# Editing an antibody Fv against a KTSC domain-containing protein

Target, a KTSC domain-containing protein from Methanoregula sp.: MERQVVKSVILRSAGYDDVMKILEIEFTSGQVYRFSAVPEKIWKGLMQSPEAGKYFSEKIRPKFRSRLVAGSS

Starting Fv, with heavy chain (HC, or VH) and light chain (LC, or VL) each numbered sequentially: VH: QVQLQQSGPGLVKPSQTLSLTCGISGDTSSISEDDWNWLRQSPSRGLEWLGRTAFDPDAENDYAVSMKSRITINPDTSRNQFSLQLNSVTPEDTAVYYCARYGQPDPDSNYTGFDVWGRGTLVTVSS VL: QSVLTQPPSASGTPGQRVTISCSGSSSNIGNLYVNWYQQVPGKPPKLLIYYNNKRPSGVSDRFSGSKSGTSASLAISGLQSEDEADYYCEAENGFNFRSVFGGGTKLTVL

Modelled complex:
Amino acid sequence: MERQVVKSVILRSAGYDDVMKILEIEFTSGQVYRFSAVPEKIWKGLMQSPEAGKYFSEKIRPKFRSRLVAGSS
Amino acid sequence: QVQLQQSGPGLVKPSQTLSLTCGISGDTSSISEDDWNWLRQSPSRGLEWLGRTAFDPDAENDYAVSMKSRITINPDTSRNQFSLQLNSVTPEDTAVYYCARYGQPDPDSNYTGFDVWGRGTLVTVSS
Amino acid sequence: QSVLTQPPSASGTPGQRVTISCSGSSSNIGNLYVNWYQQVPGKPPKLLIYYNNKRPSGVSDRFSGSKSGTSASLAISGLQSEDEADYYCEAENGFNFRSVFGGGTKLTVL
């Protein structure tokens, strides 16, 4: 999945698969998480937010299931 | 309702491997959707998260940095169990060990946290 | 040192309102949320508050939580003798989602 750069203290990049409704986020730690069942409006909101980290913590982290898929070490 | 049953020896000699197992019972229909964790608690260090696994072949385990070189957590989907192995133990590893579910959020319920805990297993590391 | 800072003790008399603080940083409480746990001696912790201010089913509405900036607070109203326990705050680190805990607060009901 291709990811776009996100300017944030905790987020490095994010990508979205609108067929599968999967949001993939690379964190500045190097970890990559996939979030399931994410509506496209949430993806667009994240990329349009002037405070992407706050948007993530308020609209994404508490709402959608996630999996660590890379960068555990 | 989900319940956790811990098993494993309560006494381990220094330099050996601590091994514990956590069994998951009750409503296991969503077992693959949650995070399954090991924690420990001691008077000197308080509560510590050690690591987590998922019953999902695409997921990676994650471990506390301080434990990463010595710890392995293995899910066993066929038995609805997950194990803890901690190598090269010292007396500083003496603690009550807990397994716990960290419930994953969904749009309707908003969140969980460590919402289900095992009863704890006191593990003493002593010669 | 615990990553989240709590007072080591708190006290109150029956019927009073008591608050327990939890101080963190922008990398945890400031960017994410706080959970609270009650631990009665000899038992495992029990989830008391999640996502800053929400209660699981079966937890009394005498317990409430709040968050402001990098700090969080647990409030217990109508204090009862069975509220005597240890209370822990917990948050995920926003960089790696690993849980960190406060050192715990021993609440005494006088």

Every structure and binding outcome here is a computer prediction, not a measurement.

## Mutant 1: HC D106L

What happens when leucine replaces an aspartate in CDR-H3?

Prediction: The edit is damaging relative to the starting design, our first baseline. HC D106 only grazes target K63 and R65, and the mutant cannot be placed reliably on the target. Even at the fringe, a negative charge may suit these two basic neighbors better than a hydrocarbon does.

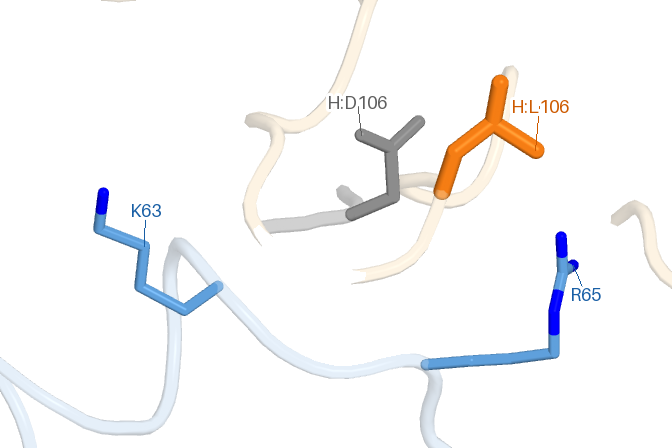
HC D106L beside target K63 and R65, with the old side chain gray, the new one orange and target residues blue. Throughout, dashed lines are the polar contacts of just the one model drawn; the description keeps to bonds found in a majority of the models.

## Mutant 2: HC A54V

How does valine compare with alanine in CDR-H2?

Prediction: It brings a large loss. HC A54 rests against target R67, an arginine also held by salt bridges from HC D35 and D56. The mutant's position on the target is uncertain, so it is only an inference that the branched side chain fits poorly in this baseline's arrangement.

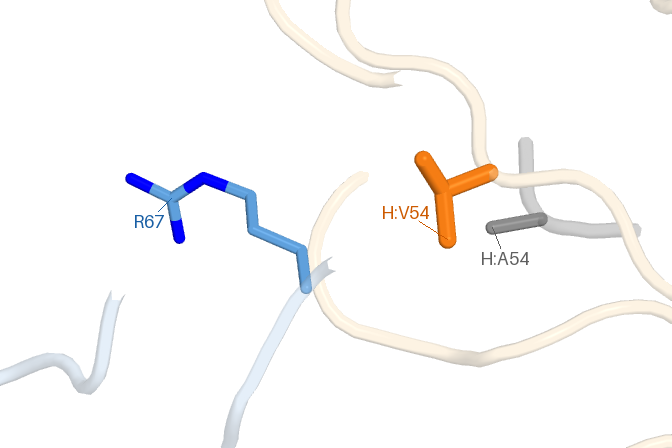
HC A54V with target R67.

## Mutant 3: HC R52F, HC P107W and LC F97Y

What comes of placing new aromatic side chains in CDR-H2, CDR-H3 and CDR-L3?

Prediction: The combination is severely damaging. In the baseline, HC R52 hydrogen-bonds to target Y33, HC P107 brushes target K63, and LC F97 nestles among target F27, Y33, F56 and R61.

No dependable complex emerges for the mutant. Phenylalanine cannot make the arginine's hydrogen bond, tryptophan adds bulk, and tyrosine brings a hydroxyl to a largely aromatic patch. Any of these could be responsible.

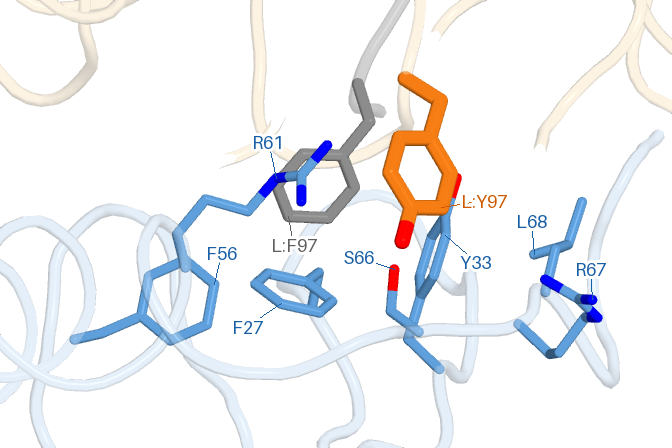
LC F97Y laid onto the baseline pose, with target residues including F27, Y33, F56 and R61.

## Mutant 4: HC S32G, HC E33S and HC P105L

How do two smaller CDR-H1 residues fare alongside a leucine in CDR-H3?

Prediction: Together they give a loss. The HC S32 backbone hydrogen-bonds to target R65's neighbor R67, while HC E33 meets R65 itself through packing, a backbone hydrogen bond and a salt bridge. HC P105 lies along target P62, K63 and F64.

The mutant has no trustworthy pose. Removing the charge and loosening both loops are plausible causes that this mutant cannot separate.

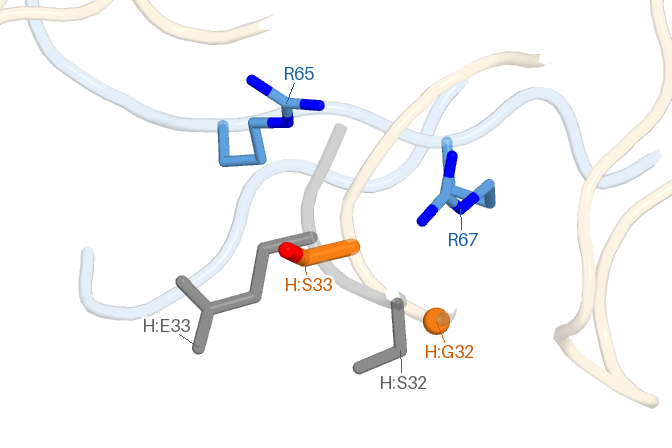
HC E33S and HC S32G with target R65 and R67.

## Mutant 5: HC A59M, HC N110Q and LC R98Q

What follows from a methionine in CDR-H2 and a glutamine in each third CDR?

Prediction: The result is a large loss. HC A59 touches target R67. The other two are peripheral, with HC N110 skimming target P62 and K63, and LC R98 skimming target Q31 and S72. Methionine might crowd the arginine, but the mutant's placement is too uncertain to assign blame.

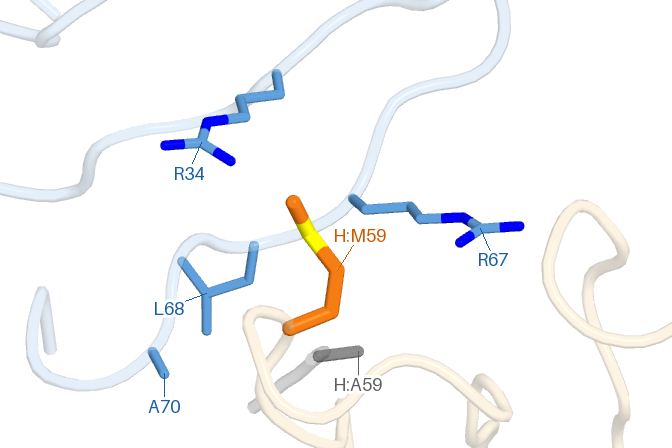
HC A59M with target R34, R67, L68 and A70.

## Mutant 6: HC A59R

What does arginine do at this CDR-H2 position?

Prediction: It is damaging. Alanine's contact with target R67 gives way to a complex that cannot be modelled with confidence. A long, positive side chain beside another arginine could cause both repulsion and crowding. Crowding would also fit the previous mutant, which puts methionine here.

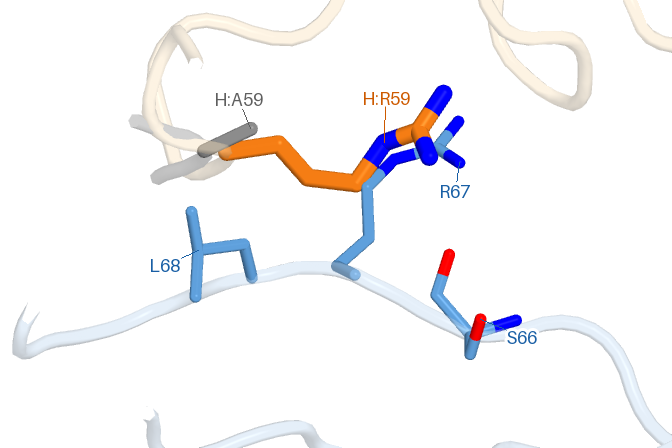
HC A59R laid onto the baseline pose, with target S66, R67 and L68.

## Mutant 7: HC S32E, LC F95Y and LC N96T

How does a glutamate in CDR-H1 combine with two edits in CDR-L3?

Prediction: The set is tolerated, about level with the baseline, and is not carried forward. The Fv, however, sits differently on the target.

HC S32's backbone bond to target R67 disappears, and E32 finds no lasting partner. LC F95 lies against target V9 and I10 with a backbone bond to S29, whereas Y95 meets target M20 and I22 with a backbone bond to S36. LC T96 merely grazes target S36, in place of N96's backbone bond to target Y33. Similar outcomes can therefore hide different interfaces.

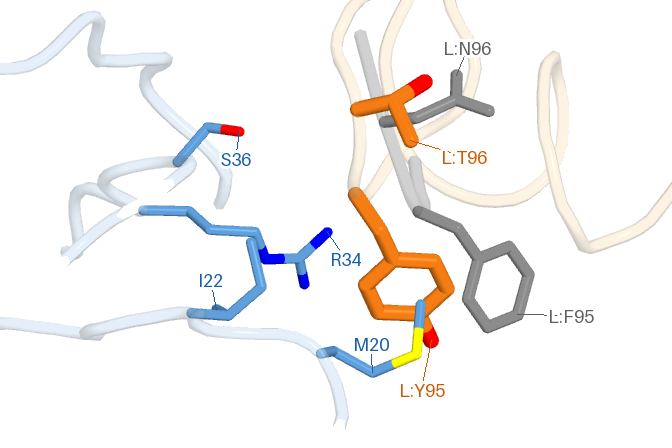
LC F95Y and LC N96T, with the old binder laid onto the new pose, near target M20, I22, R34 and S36.

## Mutant 8: LC G94L, LC F95W and LC N96T

What happens when three consecutive CDR-L3 residues change?

Prediction: This is a large gain, and the mutant becomes the baseline. LC G94 hardly reaches target I10 and F27, whereas L94 presses against target S57 and R61 and makes a backbone hydrogen bond to R61. LC W95 keeps F95's contact with target I10 and trades V9 and S29 for F27, F56 and S57. LC T96 preserves the backbone bond to target Y33.

Elsewhere, HC D58 gains a salt bridge to target R34, and LC L32 reaches target P62. HC E33 stops packing against target R65, and the hydrogen bonds from HC R52 to target Y33 and HC D62 to target Q31 go. The larger nonpolar side chains probably cover the target's aromatic patch better, though no one edit can take the credit.

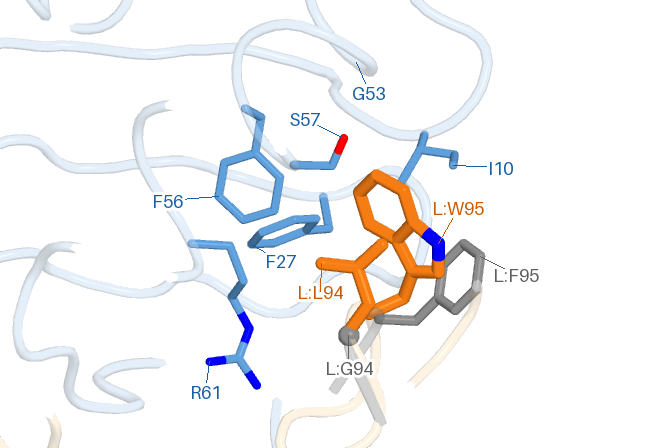
LC F95W and LC G94L, with the old binder laid onto the new pose, near target I10, F27, F56, S57 and R61.

## Mutant 9: HC A54V

How does this CDR-H2 edit behave on the current baseline?

Prediction: Here it is advantageous, and it joins the baseline. HC V54 contacts target R67 just as alanine does. Meanwhile, salt bridges from HC D35 to target R67 and HC D58 to target R34 are lost, as is HC A59's contact with R67.

These changes do not explain the gain. The same edit is severely damaging in mutant 2, so the CDR-L3 edits may have shifted the complex enough to accommodate valine.

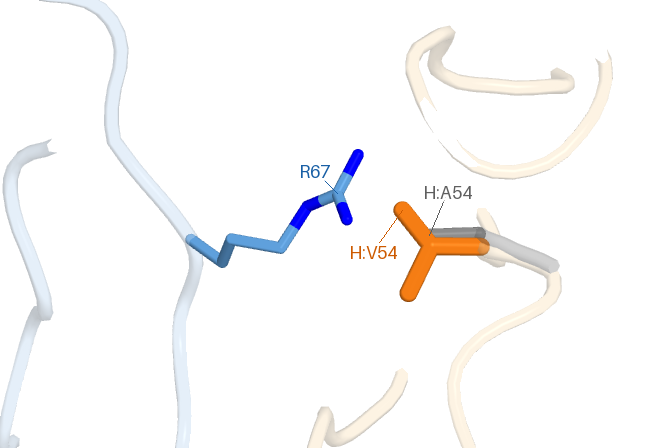
HC A54V with target R67.

## Mutant 10: LC L32M

How does methionine compare with leucine in CDR-L1?

Prediction: It is strongly damaging. Both side chains lie against target R61 and P62. Elsewhere, LC F97 picks up target S66, while HC D62 parts from target L68. With the local partners unchanged the cause is unclear, although leucine's branched shape may fit better than a flexible, unbranched chain.

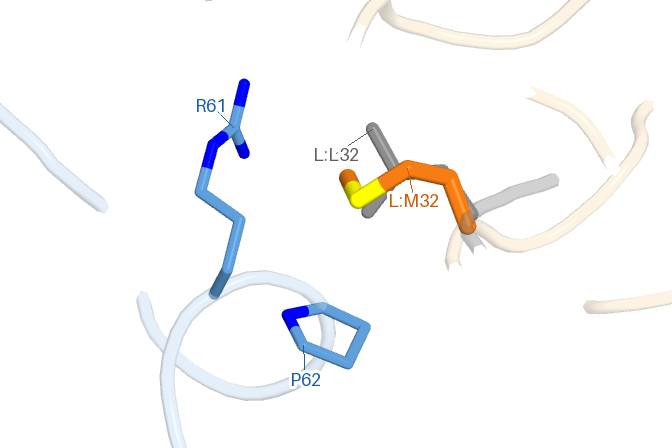
LC L32M with target R61 and P62.

## Mutant 11: HC Y111P

What is the effect of proline in place of a CDR-H3 tyrosine?

Prediction: The effect is a large loss. HC Y111 has only a faint contact with target P62, and proline has none that persists. HC D34 loses its salt bridge to target R65, and HC E60 loses both its contact with target V69 and its hydrogen bond to the S72 backbone. HC D58 gains a backbone bond with target A70.

Proline restricts the backbone and removes an amide hydrogen, so it may reshape the loop and disturb distant contacts.

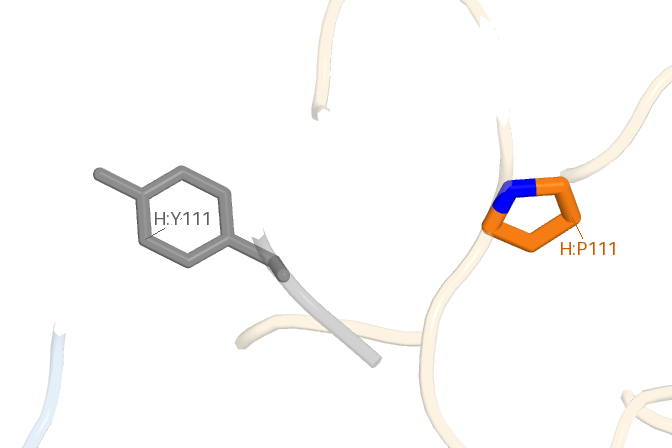
HC Y111P, with the old binder laid onto the new pose and no target residue near enough to draw.

## Mutant 12: HC D106L, LC Y33T and LC N53D

What do edits spread over CDR-H3, CDR-L1 and CDR-L2 do together?

Prediction: They are heavily damaging. None of the three positions holds a consistent target contact, before or after. Yet HC D34 loses its salt bridge to target R65 and LC W95 leaves target F27, while HC Y111 gains contact with R65. The effect appears indirect. D106L is also damaging alone in mutant 1, but its share here is unknown.

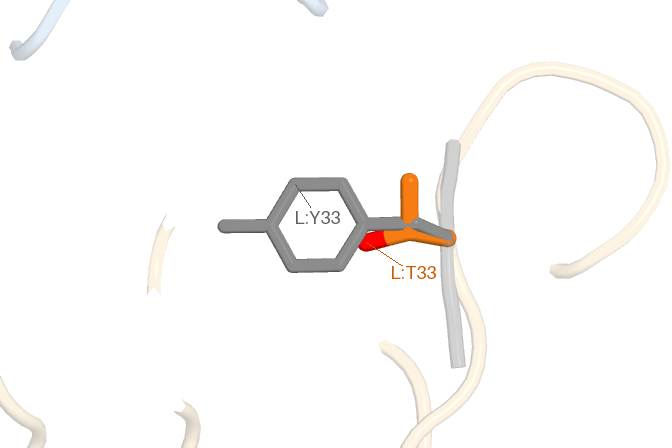
LC Y33T, with no target residue near enough to draw.

## Mutant 13: LC L94T

How does threonine fare at this CDR-L3 position?

Prediction: It causes a large loss. LC L94 leans on target S57 and R61 and bonds to R61 through its backbone, while T94 only brushes S57. Neighboring LC W95 also loses target F27. The shorter, more polar side chain seems unable to supply the nonpolar surface that seats this loop.

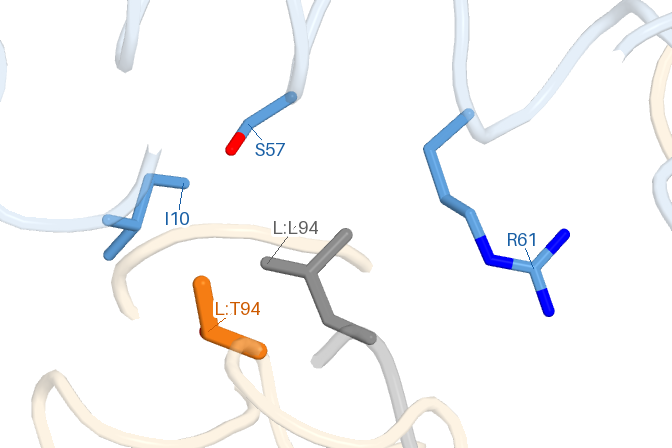
LC L94T with target I10, S57 and R61.

## Mutant 14: LC L32W

What does tryptophan do in place of the CDR-L1 leucine?

Prediction: It is severely damaging. LC W32 keeps leucine's partners, target R61 and P62, and HC A59 regains target R67, so the contacts offer no explanation. Taken with L32M, the result suggests that this site depends on leucine's size and shape as well as its nonpolar character.

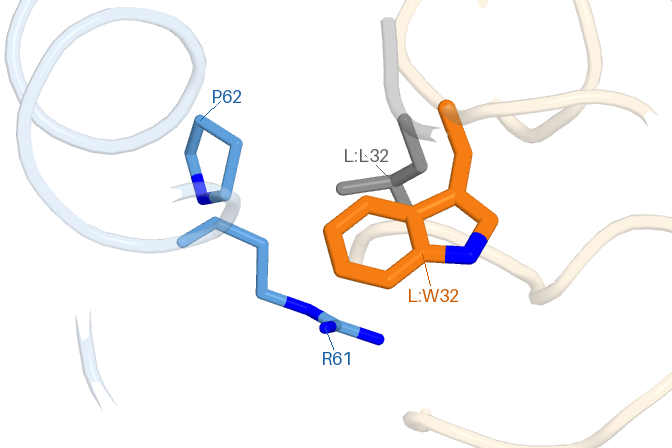
LC L32W with target R61 and P62.

## Mutant 15: HC G103L

What happens when leucine replaces a CDR-H3 glycine?

Prediction: The edit is a gain and enters the baseline. Neither residue stays in contact with the target. However, the adjacent HC Q104 gains hydrogen bonds to target S66, including its backbone, and HC E33 gains a salt bridge to target R65. Replacing a flexible glycine may steady the loop in a shape that presents Q104 well.

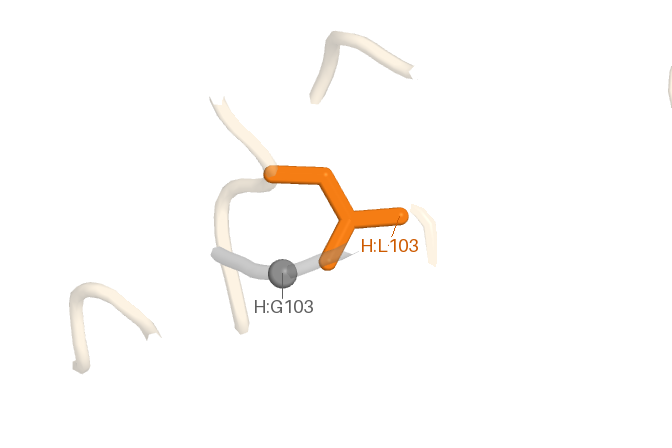
HC G103L, with no target residue near enough to draw.

## Mutant 16: LC L94Q

How does glutamine compare with leucine in CDR-L3?

Prediction: The swap is a large loss. LC L94 supplies packing against target S57 and R61 and a backbone bond to R61, whereas the mutant has no convincing placement. Glutamine is longer than threonine and is also damaging, which suggests that reach cannot replace leucine's nonpolar bulk.

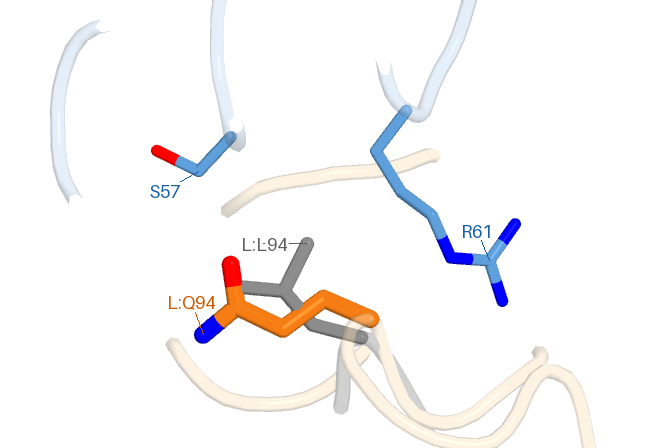
LC L94Q laid onto the baseline pose, with target S57 and R61.

## The resulting design

The best design overall is mutant 15, which carries LC G94L, F95W and N96T with HC A54V and G103L. It is a large predicted gain over the start, and its interface is modelled with confidence.

Its sequence is: VH: QVQLQQSGPGLVKPSQTLSLTCGISGDTSSISEDDWNWLRQSPSRGLEWLGRTVFDPDAENDYAVSMKSRITINPDTSRNQFSLQLNSVTPEDTAVYYCARYLQPDPDSNYTGFDVWGRGTLVTVSS VL: QSVLTQPPSASGTPGQRVTISCSGSSSNIGNLYVNWYQQVPGKPPKLLIYYNNKRPSGVSDRFSGSKSGTSASLAISGLQSEDEADYYCEAENLWTFRSVFGGGTKLTVL

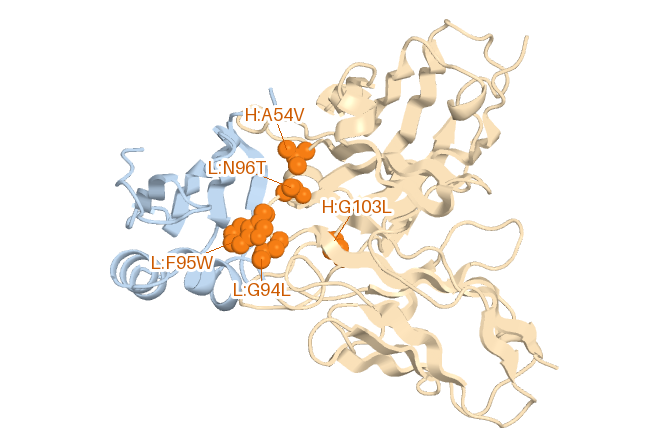
The whole final complex, with the target pale blue, the binder pale orange and side chains that differ from the start as orange spheres.

## What this target wants from a binder

The predictions favor large nonpolar side chains in CDR-L3. LC W95 covers target I10, F27 and F56, and LC F97 covers target F27, Y33, F35 and R61. Around target R61, they favor leucine at LC 94 and LC 32, with LC E92 providing a salt bridge.

On the HC side, the modelled interface pairs acids with arginines: HC E33 and D106 with target R65, and HC D56 with target R67. HC Q104 hydrogen-bonds to target S66, and HC E60 runs along target L68 to S72. Leucine at HC 103 appears to help indirectly, while valine at HC 54 is favored only once CDR-L3 has been edited.

The predictions argue against polar replacements at LC 94, methionine or tryptophan at LC 32, arginine at HC 59, leucine at HC 106 and proline at HC 111. The last two are a caution that a residue with little target contact may still be costly to change.